# Mutating a minibinder against an Actinomycetota thioesterase

The target is a thioesterase from Actinomycetota: MSGQVRTTIGVRWADLDALGHVNNATFLTYLEEARDAFMRQTLGDVFLDMVIVRIEIDYRAEIPAGTSNVEVTCALESIGTSSIRTREQILLPDGTVAAEAMTVAVVRDREARTSRPWTDDERSALGSIDT

The starting design is an 83-residue minibinder: SVERLMRFFLAFLDNGSGDEFAAPPSEPPRRGFQLLSAAFELDDDGYVDARVRLRLPDGSEEVLEFENVPPEVLVEAFRRRVQ

Structure prediction before any mutation:
Amino acid sequence: MSGQVRTTIGVRWADLDALGHVNNATFLTYLEEARDAFMRQTLGDVFLDMVIVRIEIDYRAEIPAGTSNVEVTCALESIGTSSIRTREQILLPDGTVAAEAMTVAVVRDREARTSRPWTDDERSALGSIDT
Amino acid sequence: SVERLMRFFLAFLDNGSGDEFAAPPSEPPRRGFQLLSAAFELDDDGYVDARVRLRLPDGSEEVLEFENVPPEVLVEAFRRRVQ
């Protein structure tokens, strides 16, 4: 199975600003859907213990009015002791990269409220993701 | 999570145009700057590091950096710098 999630997301009227382009904040909503799918598919219920601690996003092109769908991807970049880094993209129908993002999420111990190391099973699940 | 803070901040940036569909047609257009990039990081104590890169109407770029600030004041700190 590929180490990348690819999700089609419909662009809604409510997503547009007064100039007819998708709002900057909505880009995060699109990215979240693919990221959540990636984490749930890879880690199952452990996804609920993940906390996003860093997001970087580059806005490379507007998503104009009339765009029906975008493709959103999320791929594992690296694995730390208690964290993952993912590289994410929003793609227009013609293949143009509308945005590129890098996200760091940490897994937390539910009771201690601190990050914790990946378990062996979790690390194995993450490590089995390759191209 | 840093994502919720970032979304709130970006919604603040977007809101200058009155793009709620209930907004009257006579509301002013969006501010003239363009968001080029944003990076947010939230530490264990709940403080934020943020970097926002903008293109201004005159074509120049501006980088705004906020280091170790409480999240509840981030929007006001940004507003003061872009006025």

The site combines a target strand, V51 to Y59, with a helical patch made of N24, A25, L28, T29 and E32, preceded by loop residue N23. The binder's first strand pairs with the target strand through the backbones of L36, A38, F40 and L42, while its first helix lies across the patch.

All structures and outcomes here are computed by modelling the complex, not measured. Each mutant is built on and compared with the template, the best design up to that point.

## S17T + A38K

Binder S17 sits in a loop without a steady target contact, while A38 hydrogen-bonds through its backbone to target I57. Predicted binding is greatly reduced, and the mutant has no reliable pose. A long, charged lysine may fit poorly near target L28, I57 and Y59, though its effect cannot be separated from that of S17T.

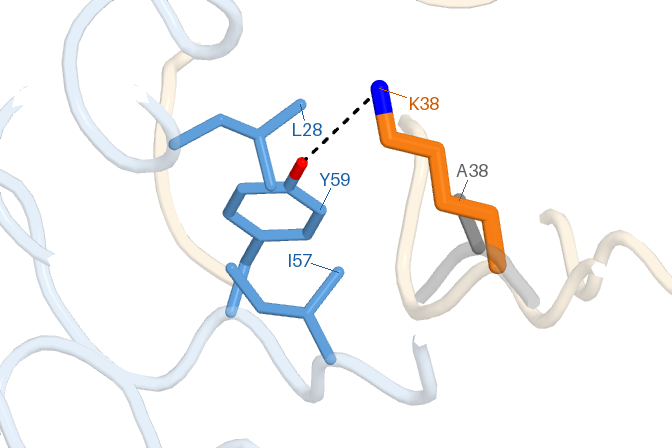
A38K near target L28, I57 and Y59, with the old side chain gray, the new one orange and target residues blue. Each close-up shows one of several predicted models, with close polar atoms joined by dashes; the text follows the consensus of the predictions, so the two can differ.

## E3D + E41P

In the first helix, binder E3 packs against target I55 and the like-charged E32 and forms a salt bridge with R35. On the strand, binder E41 lies along target R54 and pairs with its charge.

This mutant is predicted to bind far more weakly and cannot be placed with confidence. Proline is a plausible cause, since it removes the charge that meets R54 and suits a regular strand badly. The shorter aspartate may also contribute.

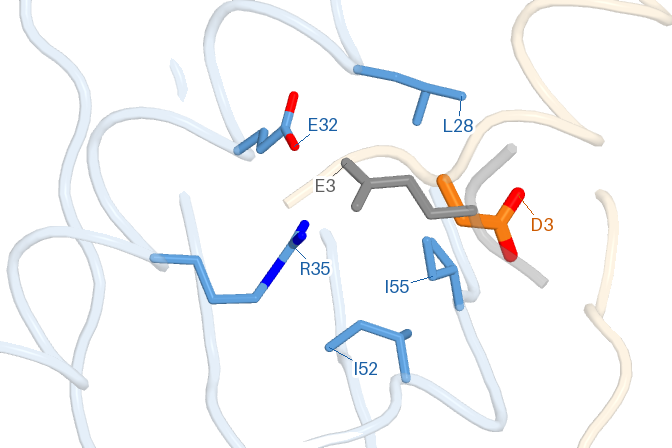
E3D laid onto the template's pose, with target L28, E32, R35, I52 and I55.

## L42M + V73S

Binder L42 makes a backbone hydrogen bond to target V53, and V73, in the second helix, has no lasting contact with the target. Predicted affinity is higher, and this mutant becomes the template.

M42 keeps the same bond, S73 stays out of the interface, and binder R7 loses its packing against target L28. These contacts do not explain the gain or show which mutation supplies it.

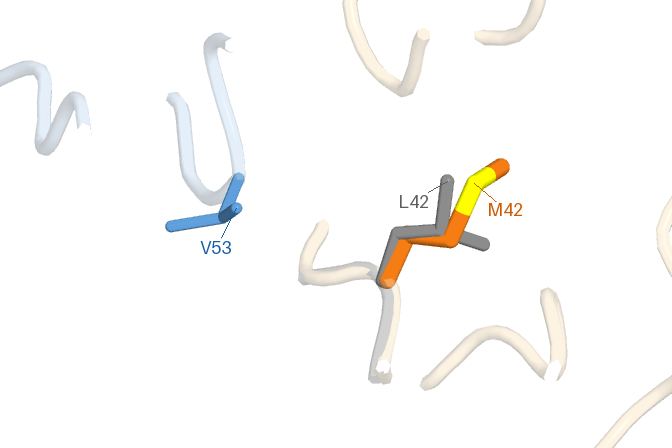
L42M beside target V53.

## A11R + L35E

Binder A11, in the first helix, only grazes target A25, whereas L35 on the strand rests against N24 and Y59. The pair is expected to hurt, so the template stays.

R11 still just brushes A25, but E35 leaves N24 and hardly reaches Y59. Binder M6, R7 and L10 gain packing, while E3 and S37 lose some. The likeliest cost is replacing a hydrophobic neighbour of the tyrosine ring with a carboxylate, which prefers water.

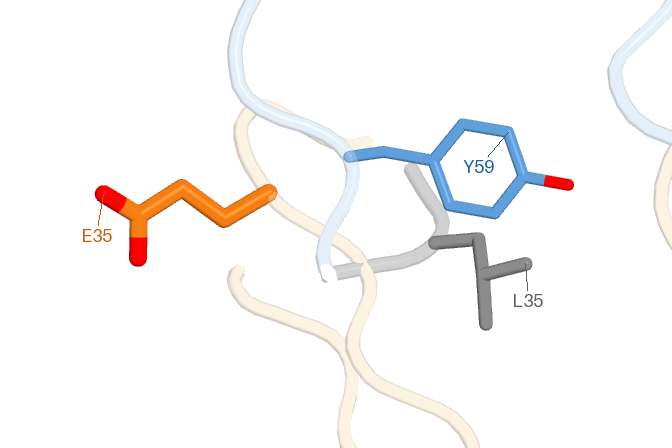
L35E beside target Y59, with the old binder laid onto the new pose.

## E3L + A11L

Here leucines replace binder E3, which touches target E32, R35 and I55, and A11, at the edge of A25. Predicted binding is essentially unchanged, and neither is kept.

L3 packs against target L28, E32 and I55, and L11 against A25. The like-charge pairing goes, but so does the R35 salt bridge, and binder D14 loses its contact with N23 and its bond to the A25 backbone. Gains and losses may simply cancel.

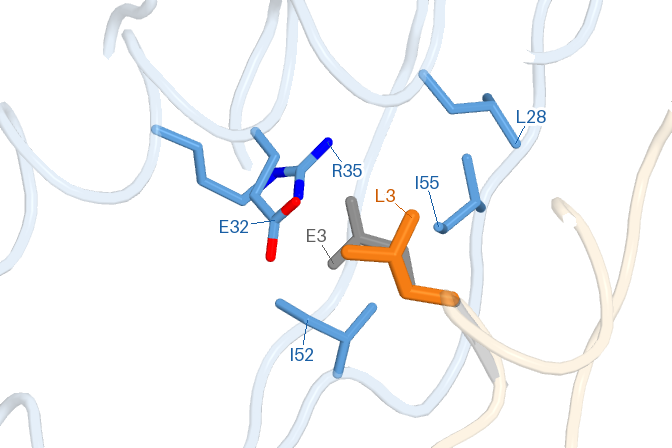
E3L among target L28, E32, R35, I52 and I55.

## M6R + R31I

Binder M6 reaches from the first helix to target L28 and I55, and loop residue R31 leans on target L19. Together the mutations are expected to reduce affinity sharply.

The pose shifts, R6 forms a salt bridge with target E32, and I31 has no steady contact. Binder F9 gains L28 and D14 bonds to N23, but V2 leaves V53 and E3 leaves E32. Arginine may be drawn away from the hydrophobic patch and disturb the helix, although losing the L19 contact could matter too.

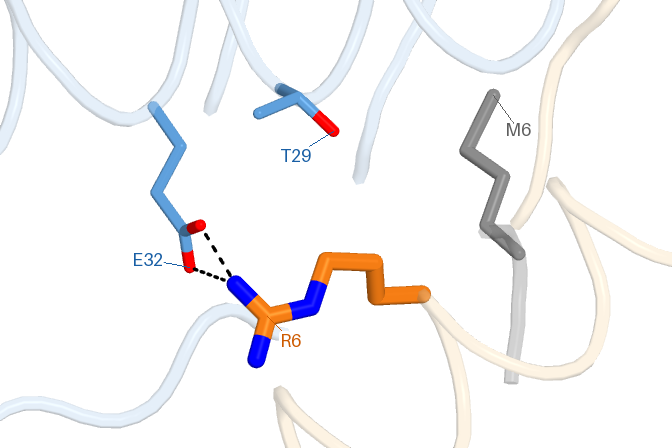
M6R with target T29 and E32, the old binder laid onto the new pose.

## E3K + M6A

This mutant reverses the charge of binder E3, which sits by target E32, R35 and I55, and trims M6, which covers L28 and I55. It is predicted to bind more tightly and takes over as the template.

K3 forms a salt bridge with E32, turning a likely repulsion into an attraction. A6 makes only glancing contact with L28 and I55, while binder V2 now packs against I55. The charge reversal is an appealing explanation, but alanine may also let the helix settle better, and neither mutation is tested alone.

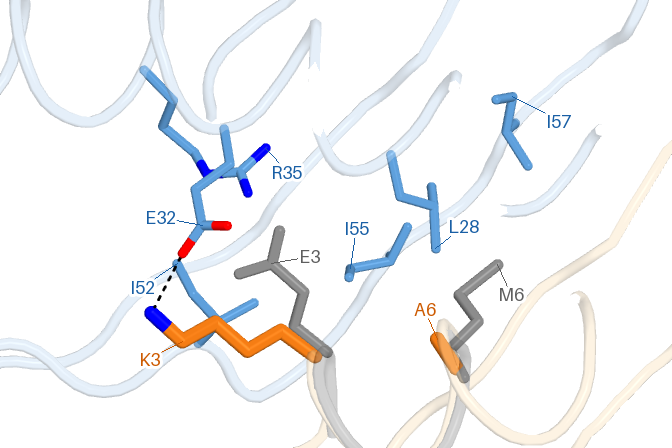
E3K and M6A with target L28, E32, R35, I52, I55 and I57.

## D14N + N15P

Near the end of the first helix, binder D14 packs against target N23 and N24 and hydrogen-bonds to N24 and to the backbones of N24 and A25. Its neighbour N15 makes no steady contact. Predicted affinity is lower.

N14 touches target D17 and N23 and bonds to N23, giving up the N24 and A25 bonds, while P15 meets target L19. A carboxylate suits the exposed backbone NH groups at the start of a helix, so losing it probably costs something. Proline may distort the binder's helix as well.

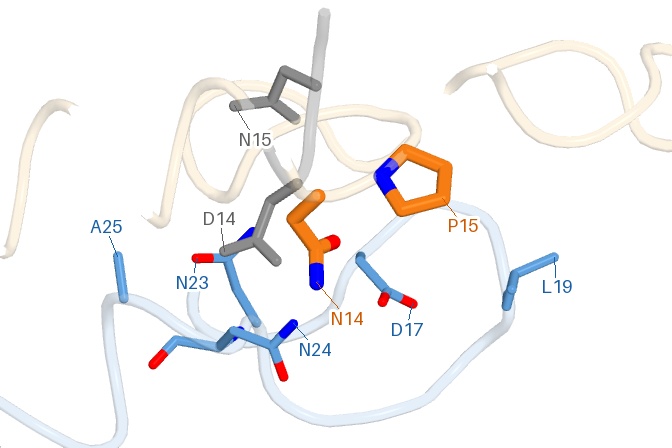
D14N and N15P with target D17, L19, N23, N24 and A25.

## G18I + S73D

Neither binder G18, in a loop, nor S73, in the second helix, is in regular contact with the target. Predicted binding stays about the same, and the template stands. Both new side chains also remain clear of the interface, which probably explains the tolerance.

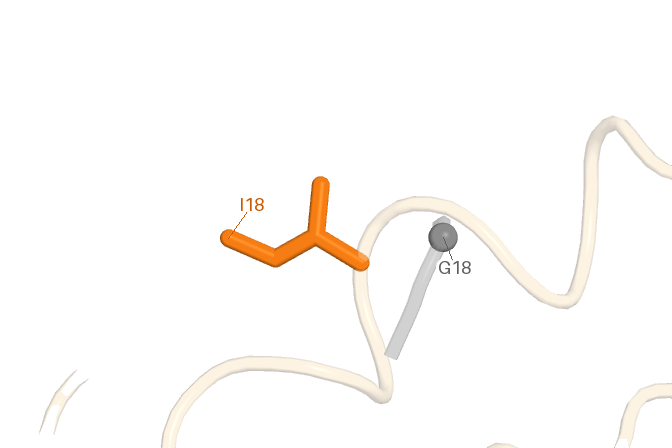
G18I, with the old binder laid onto the new pose and no target residue close enough to draw.

## S1I + L36M

Binder S1, at the N-terminus, lightly touches target V51 and I52, and L36 bonds through its backbone to Y59. The combination is expected to hurt badly.

M36 preserves that bond, but I1 has no steady contact. Binder V2 loses its backbone bond to I52 and its packing against R54, while K3 picks up I52. The N-terminus appears to be unseated, though methionine could also alter packing within the binder.

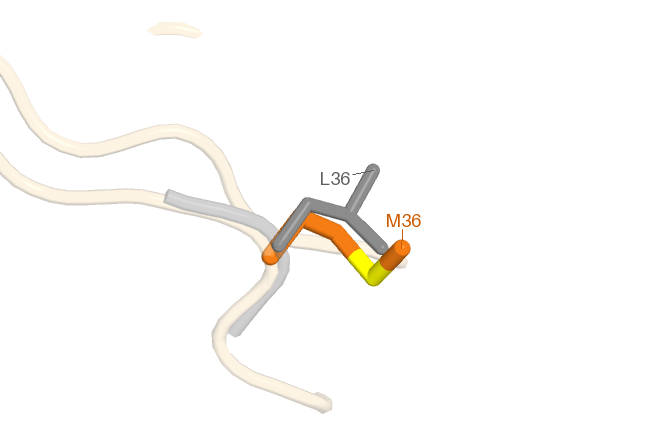
L36M, with no target residue near enough to draw.

## V2M + L36Y

Binder V2 lies against target I52, V53, R54 and I55 and makes a backbone bond to I52, while L36 pairs with Y59. Predicted binding is reduced.

M2 packs against the same residues but loses the I52 bond. Y36 keeps its strand pairing, binder K3 gains packing against E32, and D14 loses its bond to A25. The longer methionine may lift the N-terminus, or tyrosine may crowd the binder's own fold.

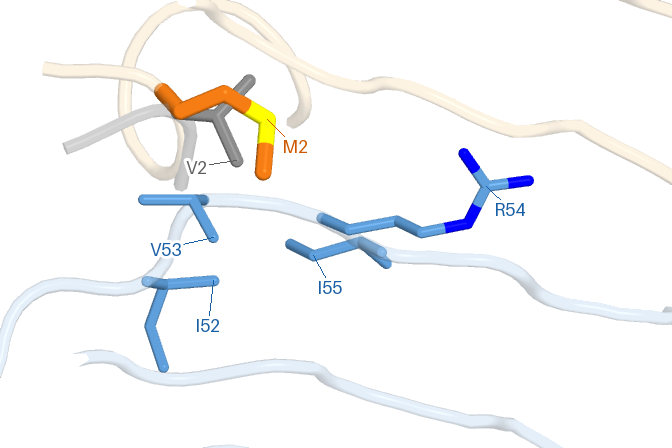
V2M against target I52, V53, R54 and I55.

## D14E + A38G

Binder D14, bonded to target N24 and A25, gains a methylene, and A38, paired with I57, loses its methyl. Predicted affinity is much lower.

E14 still touches N23 and bonds to the N24 backbone, but loses the other hydrogen bonds and approaches the like-charged target D17. Charge alone therefore seems insufficient here, and reach probably matters. G38 keeps the I57 bond, although glycine's flexibility may weaken the strand.

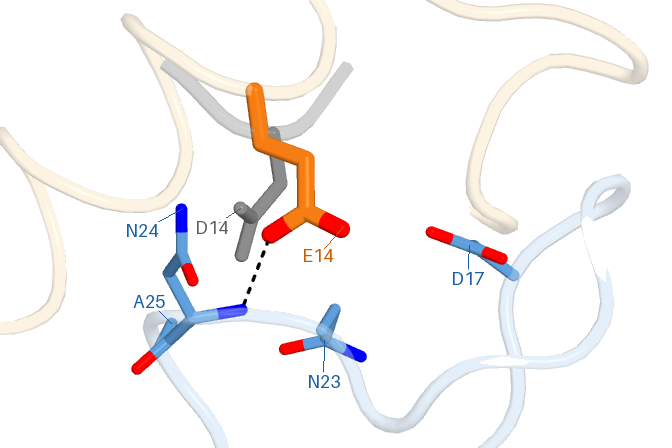
D14E with target D17, N23, N24 and A25.

## R7E + F40V

In the first helix, binder R7 hydrogen-bonds to target T29, and on the strand F40 pairs with the I55 backbone. The mutant is predicted to bind much more weakly.

E7 has no steady contact, V40 retains its pairing, and binder V2 loses the I52 bond. Glutamate gives up the T29 interaction and puts negative charge on the helix facing target E32, which may be unfavourable. Valine might also be too small to support the fold.

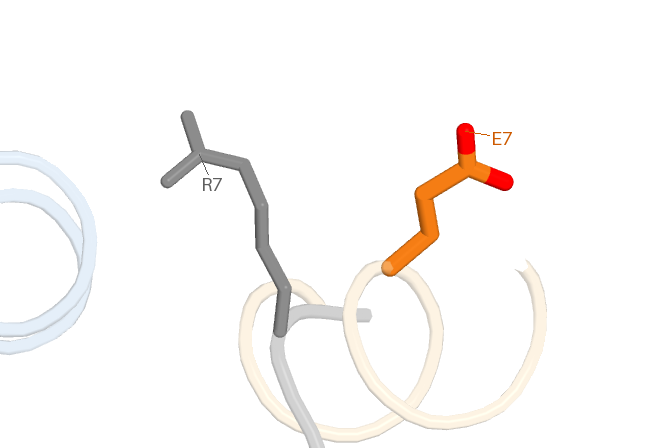
R7E, with the old binder laid onto the new pose and no target residue within drawing range.

## L36W + F40L

Binder L36 and F40 meet the target through backbone bonds, to Y59 and I55 respectively. Changing both is expected to reduce affinity greatly.

Both bonds survive, but the pose shifts and binder D14 loses its bond to A25. These side chains probably pack within the binder, where a bulky tryptophan could change how the helix sits against the strand.

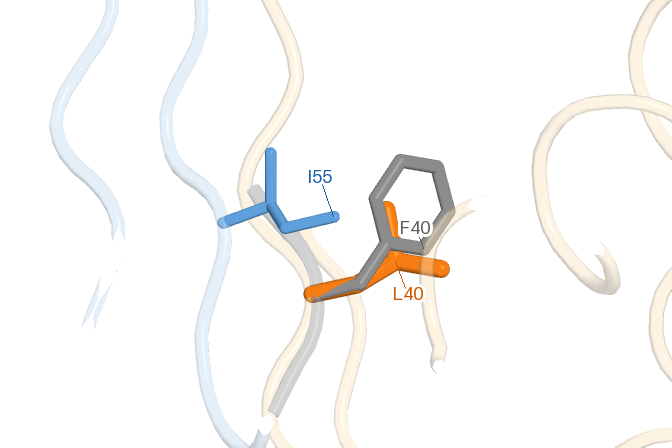
F40L beside target I55.

## F40L + R51E

Binder F40, paired with target I55, again becomes leucine, now alongside a charge reversal at R51, a second-strand residue without steady target contact. Predicted binding shows little change, so the template is retained.

L40 keeps the backbone bond and E51 stays off the target. Leucine thus looks acceptable at position 40, pointing to L36W as the likelier source of the previous mutant's loss.

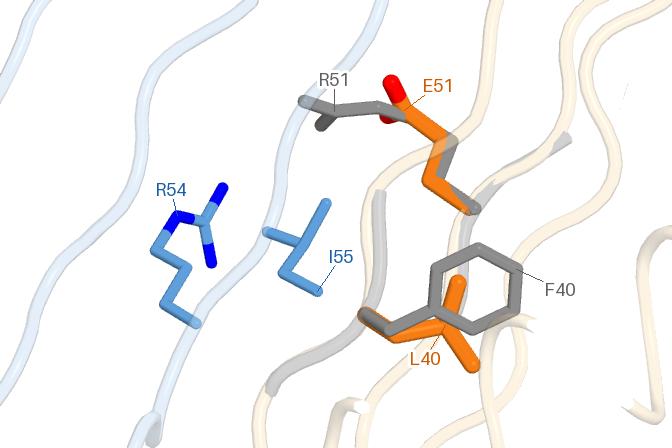
F40L and R51E, with target R54 and I55.

## D14F + L35M

Binder D14 hydrogen-bonds to target N24 and A25, and L35 packs against N24 and Y59. Predicted binding is severely reduced.

F14 touches N24 but makes none of the hydrogen bonds, M35 keeps only Y59, and binder K3 gains packing against E32. Phenylalanine cannot satisfy backbone NH groups, a likely cost that fits the other replacements of D14, though each comes with a second mutation.

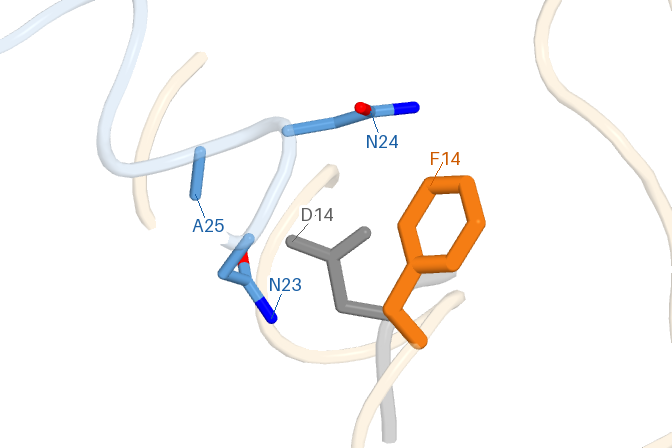
D14F with target N23, N24 and A25.

## The final design

The best design carries E3K + M6A + L42M + V73S: SVKRLARFFLAFLDNGSGDEFAAPPSEPPRRGFQLLSAAFEMDDDGYVDARVRLRLPDGSEEVLEFENVPPESLVEAFRRRVQ

It is predicted to bind far more tightly than the starting design, and its interface is modelled with confidence.

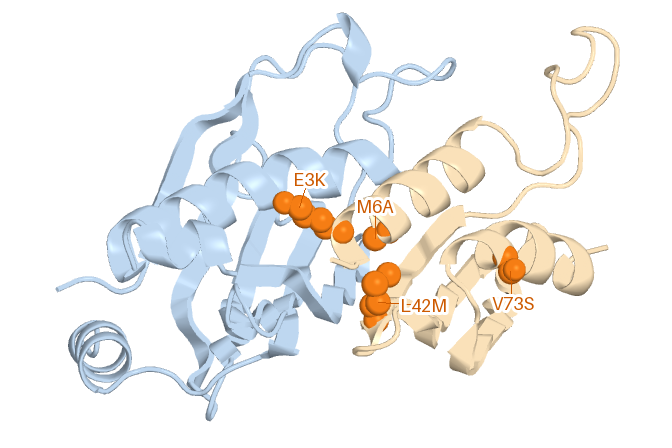
The final complex, with the target pale blue, the binder pale orange and side chains that differ from the start as orange spheres.

## What this target wants

The predictions favor a regular binder strand whose positions 36, 38, 40 and 42 pair with target Y59, I57, I55 and V53. They favor leucine at 36, alanine at 38 and phenylalanine or leucine at 40, with methionine accommodated at 42. Alongside these, L35 covers target N24 and Y59, and E41 complements R54.

On the binder's helix, the preferred arrangement has a compact valine at 2 against target I52 to I55, lysine at 3 facing E32 with alanine at 6, and arginine at 7 bonding to T29. L10 covers target A25 and L28, and aspartate at 14 caps the helix at N24 and A25.

Because the mutations come in pairs, individual preferences remain inferences. Within that limit, the predictions argue against proline or glycine in the pairing strand, large aromatics at 36, lysine at 38, arginine at 6 and glutamate at 7 or 35. They also disfavor changes that unseat the binder's N-terminus or replace D14.